Student: The target is a bacterial alpha/beta hydrolase, possibly just one domain of it, and the binder is a nanobody.
Target: MENIKLISKGITCSAWYIPATTDKYMNSRGRPCVVMANGFGGTKDTGLLNFAEPLSKAGFDTFIFDYRGFGESGGFPRQNVSYKNQREDYHAAIAAVRSLPNIDRNRIALWGTS
Starting nanobody: DVQLQASGGGSVQAGGSLRLSCVASQNISDFYFMGWYRQVPGSQRERVALITKYLIFYAGSVEGRFTISRDNAKNSIYLQMNNLKPEDSAVYYCRANDDNDYWGQGTQVTVSS

Predicted structure:
Amino acid sequence: MENIKLISKGITCSAWYIPATTDKYMNSRGRPCVVMANGFGGTKDTGLLNFAEPLSKAGFDTFIFDYRGFGESGGFPRQNVSYKNQREDYHAAIAAVRSLPNIDRNRIALWGTS
Amino acid sequence: DVQLQASGGGSVQAGGSLRLSCVASQNISDFYFMGWYRQVPGSQRERVALITKYLIFYAGSVEGRFTISRDNAKNSIYLQMNNLKPEDSAVYYCRANDDNDYWGQGTQVTVSS
Repeated sequence: MENIKLISKGITCSAWYIPATTDKYMNSRGRPCVVMANGFGGTKDTGLLNFAEPLSKAGFDTFIFDYRGFGESGGFPRQNVSYKNQREDYHAAIAAVRSLPNIDRNRIALWGTS
Repeated sequence: DVQLQASGGGSVQAGGSLRLSCVASQNISDFYFMGWYRQVPGSQRERVALITKYLIFYAGSVEGRFTISRDNAKNSIYLQMNNLKPEDSAVYYCRANDDNDYWGQGTQVTVSS
């Protein structure tokens, strides 16, 4: 697990990158990646690793982040759920993952929880 | 054809600081990422730090001590290295990627106890 600083709208957000433990789905562009964030005021340290671990063993990289205003991410107001802000943060996370080495930019999936 | 020129290496005592610079021959906004790697003789290059428009990464061994930054106007990235340890001694290489890999020539960092 690697600590990543995600930049969203000029605000530093906290993220974790968990490489796959196998190259089962590796191609010339890299491995597929699943981008995850917790909903409803949750944070990345409230159980998302339980989803990330099986995905890593199956051959998927995972990228888990805290929205602005939550957890270890910057931004104000704190703990304010904003659909617009969280949509922007997800777009930043997708763009960040697309720039990582060993990740196939064409195989990025979003993991949603409600 | 991309050229990367790394500089700023040298010798320091443990606990000291150095700042590395890497200048690219083109706009650095054209790269997917840039970063710093280091290598001791007989080992593979290890990733020290990466920077993109959306992401900054540090190796765990340098987090809190090293800071990567970029200056698009100068087509440059930097590595501020504080609280240097003998284990940080290596040749430091700048990398850039746009589906091709480009490497600088390296700059030697030597930290004595």
Where do they meet?

Tutor: At the target's strand from E2 to I7, the helix bearing A92, A95, A96 and S99, and the following loop, including P101 and R105. Numbering is sequential along each chain, not an antibody scheme. All structures and outcomes here are model predictions, plausible but unverified by measurement.

Student: Should the nanobody swap Y58V be considered a downgrade from the starting baseline?

Tutor: No, a predicted upgrade, and the new baseline. In CDR2, Y58 only grazes target K5 and valine makes no lasting contact, so the contacts leave the gain unexplained.

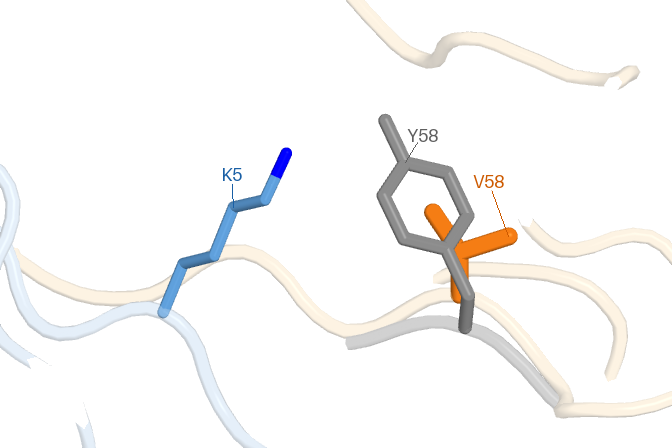
Y58V near target K5, with the old side chain gray, the new one orange and target residues blue. The close-ups each come from a single predicted structure, whose polar contacts are dashed; the discussion ignores those that don't recur across predictions.

Student: What does Y54S do to the interaction?

Tutor: It loosens it, in the model. This CDR2 residue keeps its backbone hydrogen bond to target I7, but trades a ring covering target A92, A95 and A96 for hydrogen bonds to the helix backbone. Those small nonpolar residues probably prefer broad cover.

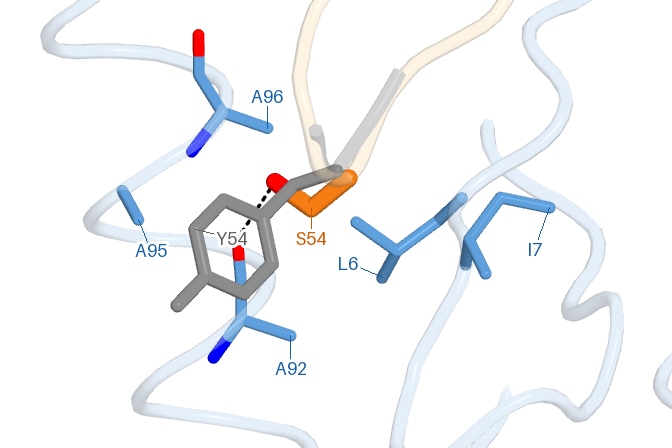
Y54S with target I7, A92, A95 and A96.

Student: Is T52S+F57Y better, worse or the same?

Tutor: Predicted better, so both CDR2 swaps carry forward. S52 hydrogen-bonds to target S99, which threonine merely touches in the baseline, and Y57 lies against target E2 and I4 as phenylalanine does. Neither swap can be credited alone.

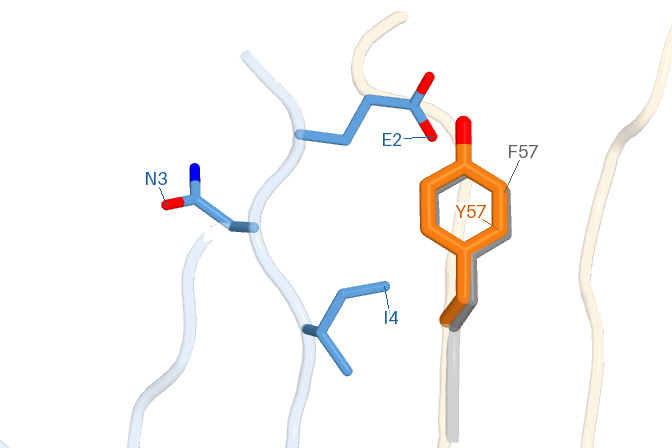
F57Y with target E2, N3 and I4.

Student: Might F33Y be expected to bind more poorly?

Tutor: No, predicted binding is similar, and the baseline stays. Either CDR1 ring rests on target S99 and P101. The salt bridge from binder D99 to target R105 disappears without evident cost.

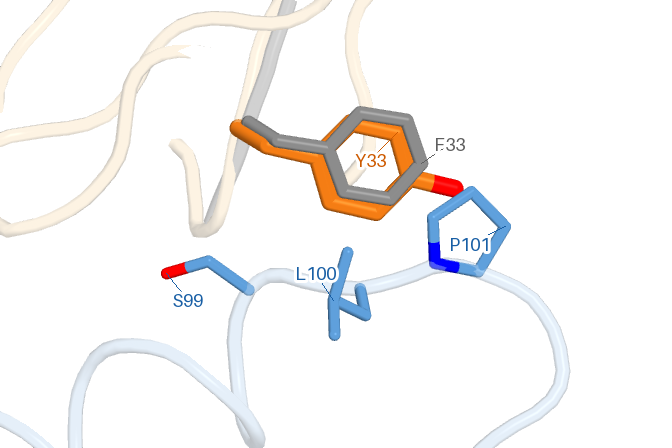
F33Y with target S99, L100 and P101.

Student: How should I56A rank against the baseline?

Tutor: Below it, by prediction. The backbone hydrogen bond from CDR2 to target K5 survives, but alanine loses isoleucine's packing against that lysine, whose long hydrocarbon stem probably benefits from a nonpolar neighbor.

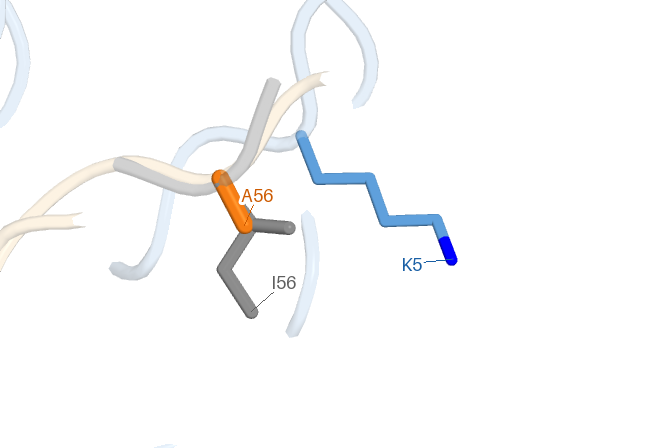
I56A with target K5.

Student: Is L55F a downgrade?

Tutor: No, a computed upgrade that becomes the baseline. Phenylalanine keeps leucine's contacts with target I4, A96 and L100 and also reaches S99. It likely fills this hydrophobic groove between strand and helix more fully, outweighing losses nearby, including binder S52's hydrogen bond.

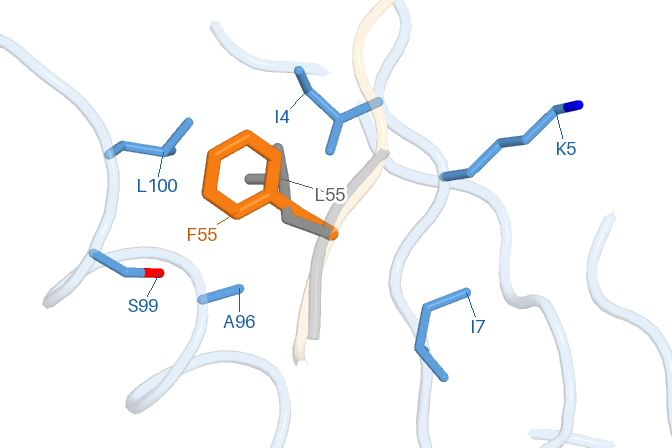
L55F with target I4, A96, S99 and L100.

Student: What does F33R+D98Q do?

Tutor: It loosens the modelled interaction. R33 still touches target P101 and adds a hydrogen bond to the backbone of target S99, while CDR3 position 98 has no stable contact either way. A ring may suit proline better, but the swaps aren't separated.

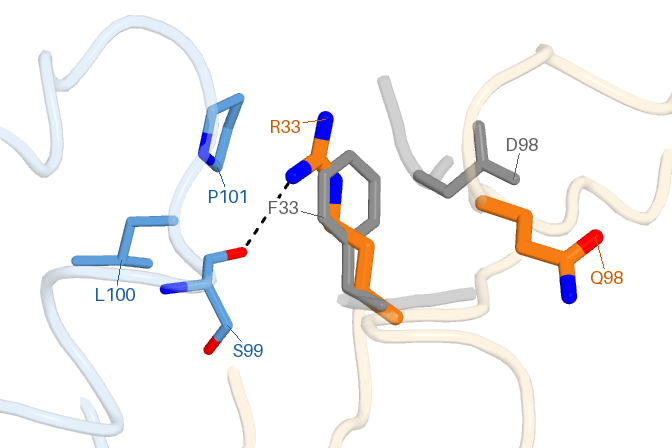
F33R+D98Q with target S99, L100 and P101.

Student: Is Y54D+Y57F better, worse or the same?

Tutor: Far worse, by prediction, though the partners are unchanged: target I7, A95 and A96 for position 54, E2 and I4 for 57. Placing a charge against alanines could be costly, but losing the hydroxyl at 57 may also contribute.

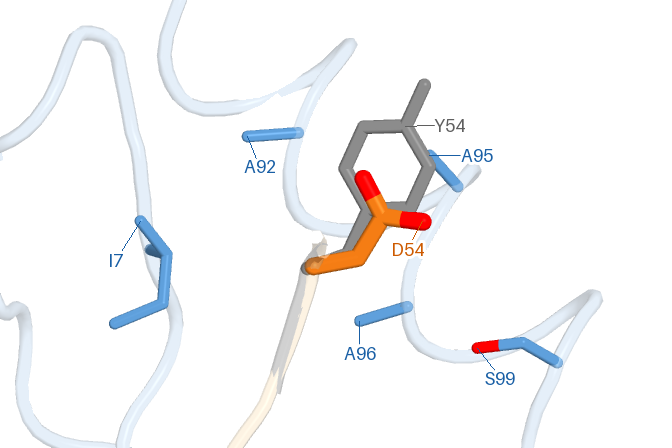
Y54D with target I7, A95 and A96.

Student: Might R95N bind more poorly?

Tutor: No, similar binding is expected, and it isn't adopted. This CDR3 arginine only brushes target P101, so asparagine's lack of contact seems to sacrifice little.

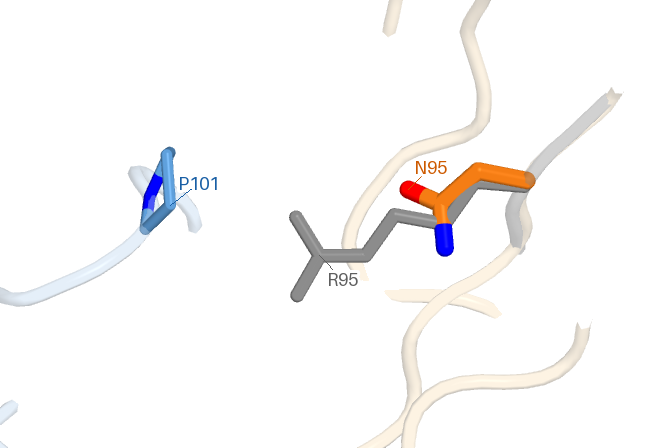
R95N near target P101.

Student: How should F55R rank?

Tutor: Far below the baseline, and the model cannot place this candidate reliably. Phenylalanine nestles among target I4, A96 and L100, where burying a charge would presumably be expensive.

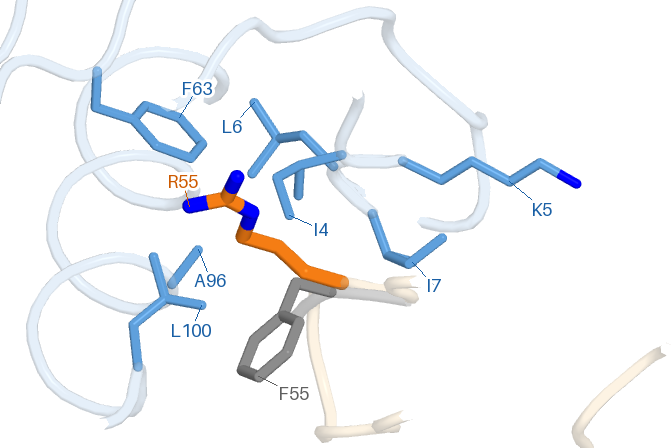
F55R laid onto the earlier design's pose, with target I4, A96 and L100.

Student: Should L50M count as a downgrade?

Tutor: No, essentially a predicted lateral move, so leucine stays. Both nonpolar side chains lean on target P101 from CDR2 and apparently serve equally well.

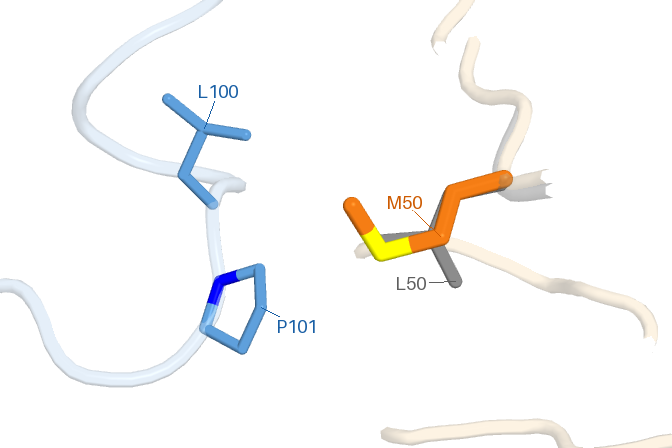
L50M with target L100 and P101.

Student: What does Y32Q+I56D do?

Tutor: It greatly loosens the predicted interaction. In CDR1, Y32 lies against target S99 and R105, whereas glutamine keeps only S99. D56 retains the backbone bond and contact with target K5 but forms no salt bridge. Losing the ring or the nonpolar side chain could each hurt.

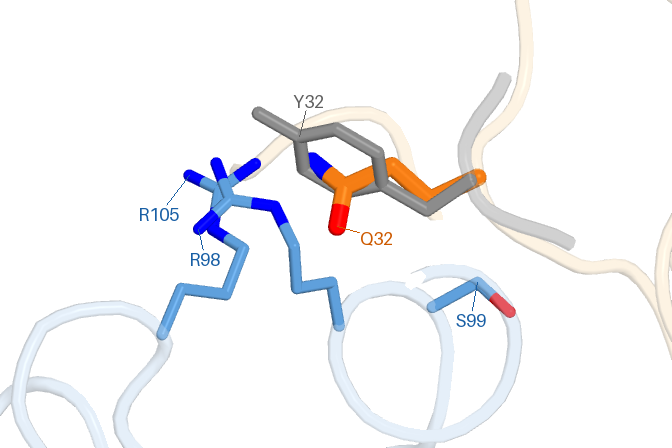
Y32Q with target R98, S99 and R105.

Student: Is Y32D better, worse or the same?

Tutor: Predicted worse. Aspartate still touches target S99 and gains a salt bridge to R105. That pairing may be worth less than a ring lying against the arginine, since charged groups must shed water to meet.

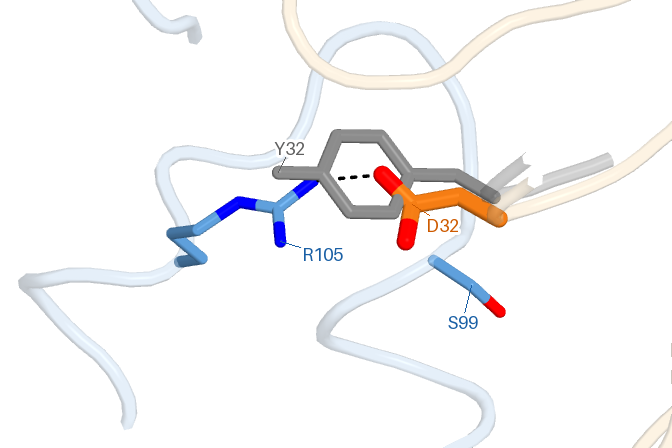
Y32D with target S99 and R105.

Student: Might Y32Q+F55I bind more poorly?

Tutor: Yes, much poorer binding is expected. Q32 hydrogen-bonds to target R105 instead of packing against it and S99. I55 keeps target I4, A96 and L100 but also loses S99. Removing both rings probably thins the packing, though their shares are unknown.

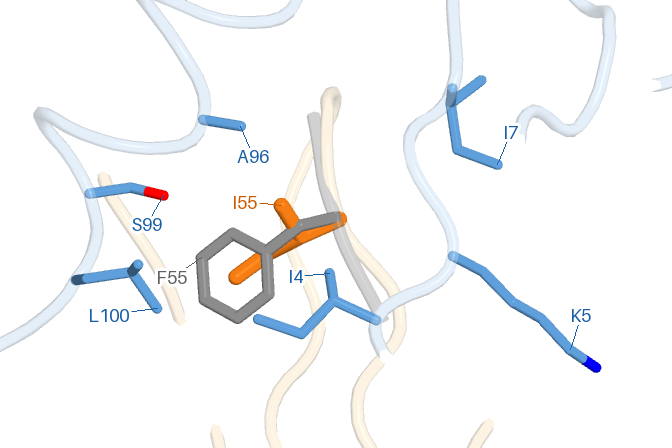
F55I with target I4, A96, S99 and L100.

Student: How should F55L+Y57W rank?

Tutor: Below the baseline, in the model. Leucine gives up target S99, while tryptophan keeps target E2 and I4 and adds a hydrogen bond to E2. Undoing the earlier gain at 55 may be explanation enough, leaving tryptophan's own effect unclear.

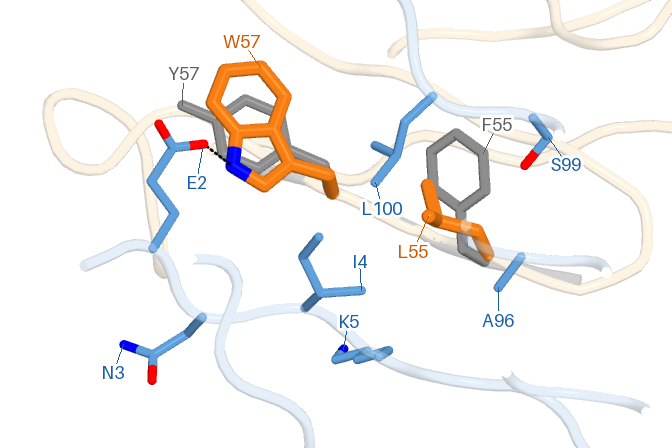
F55L+Y57W with target E2, I4, A96, S99 and L100.

Student: Is Y54F a downgrade?

Tutor: No, a lateral move by prediction, and tyrosine stays. Phenylalanine preserves the backbone bond to target I7 and covers A95 and A96, suggesting that the ring matters and the hydroxyl is dispensable.

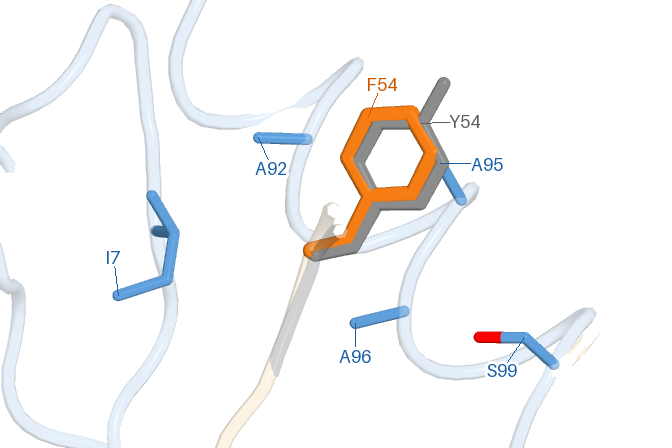
Y54F with target I7, A95 and A96.

Student: What does I56W+Y57G do?

Tutor: It sharply loosens the modelled interaction. Tryptophan spreads beyond target K5 to L6, I7 and T12, but glycine abandons tyrosine's packing against target E2 and I4. That loss, or glycine's flexibility, may unsettle the strand pairing, though tryptophan could share the blame.

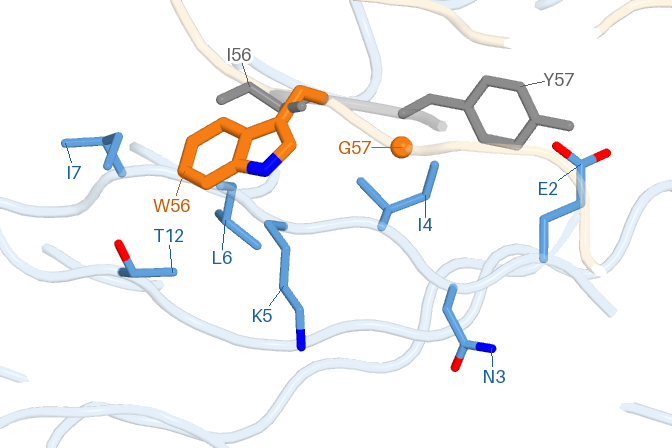
I56W+Y57G with target E2, I4, K5, L6, I7 and T12.

Student: Is I56W+R95I better, worse or the same?

Tutor: Predicted worse. Here tryptophan only matches isoleucine's contacts with target K5, I95 lacks arginine's glancing contact with target P101, and binder Y32 leaves target S99. Since R95N is neutral, bulk at 56 is the likelier cause, though unproven.

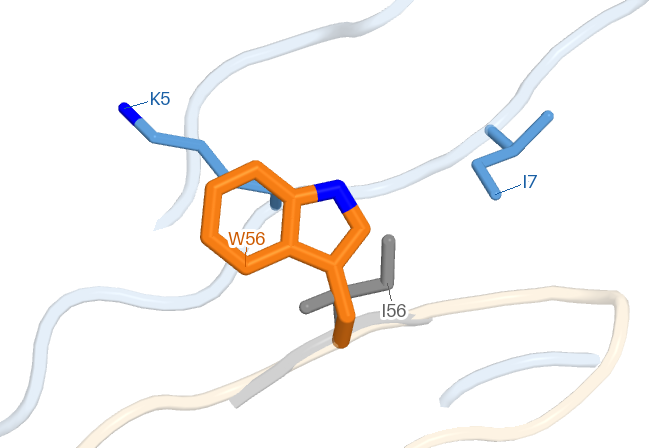
I56W with target K5 and I7.

Student: Might Y57N bind more poorly?

Tutor: No, binding is predicted to be similar, so the baseline stands. Asparagine still touches target I4 and hydrogen-bonds to E2 and the backbone of N3, which may compensate for the missing ring.

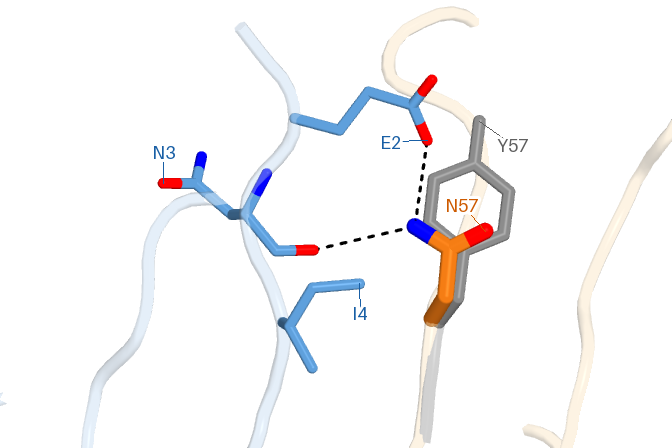
Y57N with target E2, N3 and I4.

Student: Which candidate is best overall?

Tutor: The one carrying T52S+L55F+F57Y+Y58V, predicted to bind far better than the start, with a confidently modelled interface.
Final nanobody: DVQLQASGGGSVQAGGSLRLSCVASQNISDFYFMGWYRQVPGSQRERVALISKYFIYVAGSVEGRFTISRDNAKNSIYLQMNNLKPEDSAVYYCRANDDNDYWGQGTQVTVSS

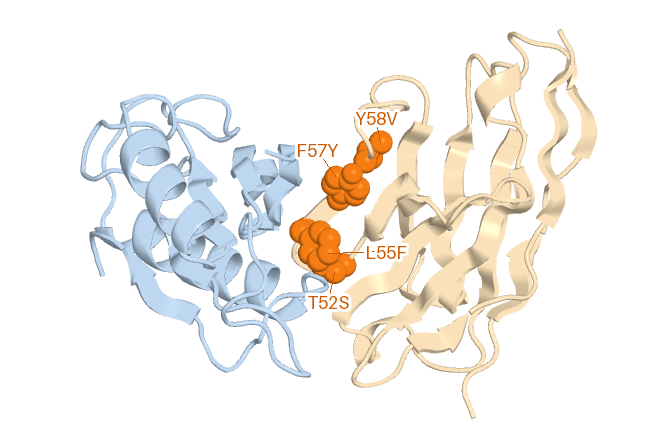
The final complex, target pale blue and binder pale orange, with side chains that differ from the start as orange spheres.

Student: So what does this target want from a binder?

Tutor: The predictions favor a CDR2 whose backbone pairs with target I7 and K5 through positions 54 and 56. They favor an aromatic ring at 54 over the helix alanines, phenylalanine at 55 in the groove of target I4, A96 and L100, and isoleucine at 56 against K5. Position 57 accepts tyrosine or asparagine beside target E2 and I4, and valine is preferred to tyrosine at 58.

Along the target's loop, they favor tyrosine at binder 32 against R105, with a ring at 33 and leucine or methionine at 50 against P101. They argue against a charge in the groove and against shrinking 54 or 56 to serine or alanine, and, less certainly, against aspartate at 54 or 56, tryptophan at 56 and glycine at 57. At 32 and 54, a new salt bridge or hydrogen bond is not predicted to repay a lost ring.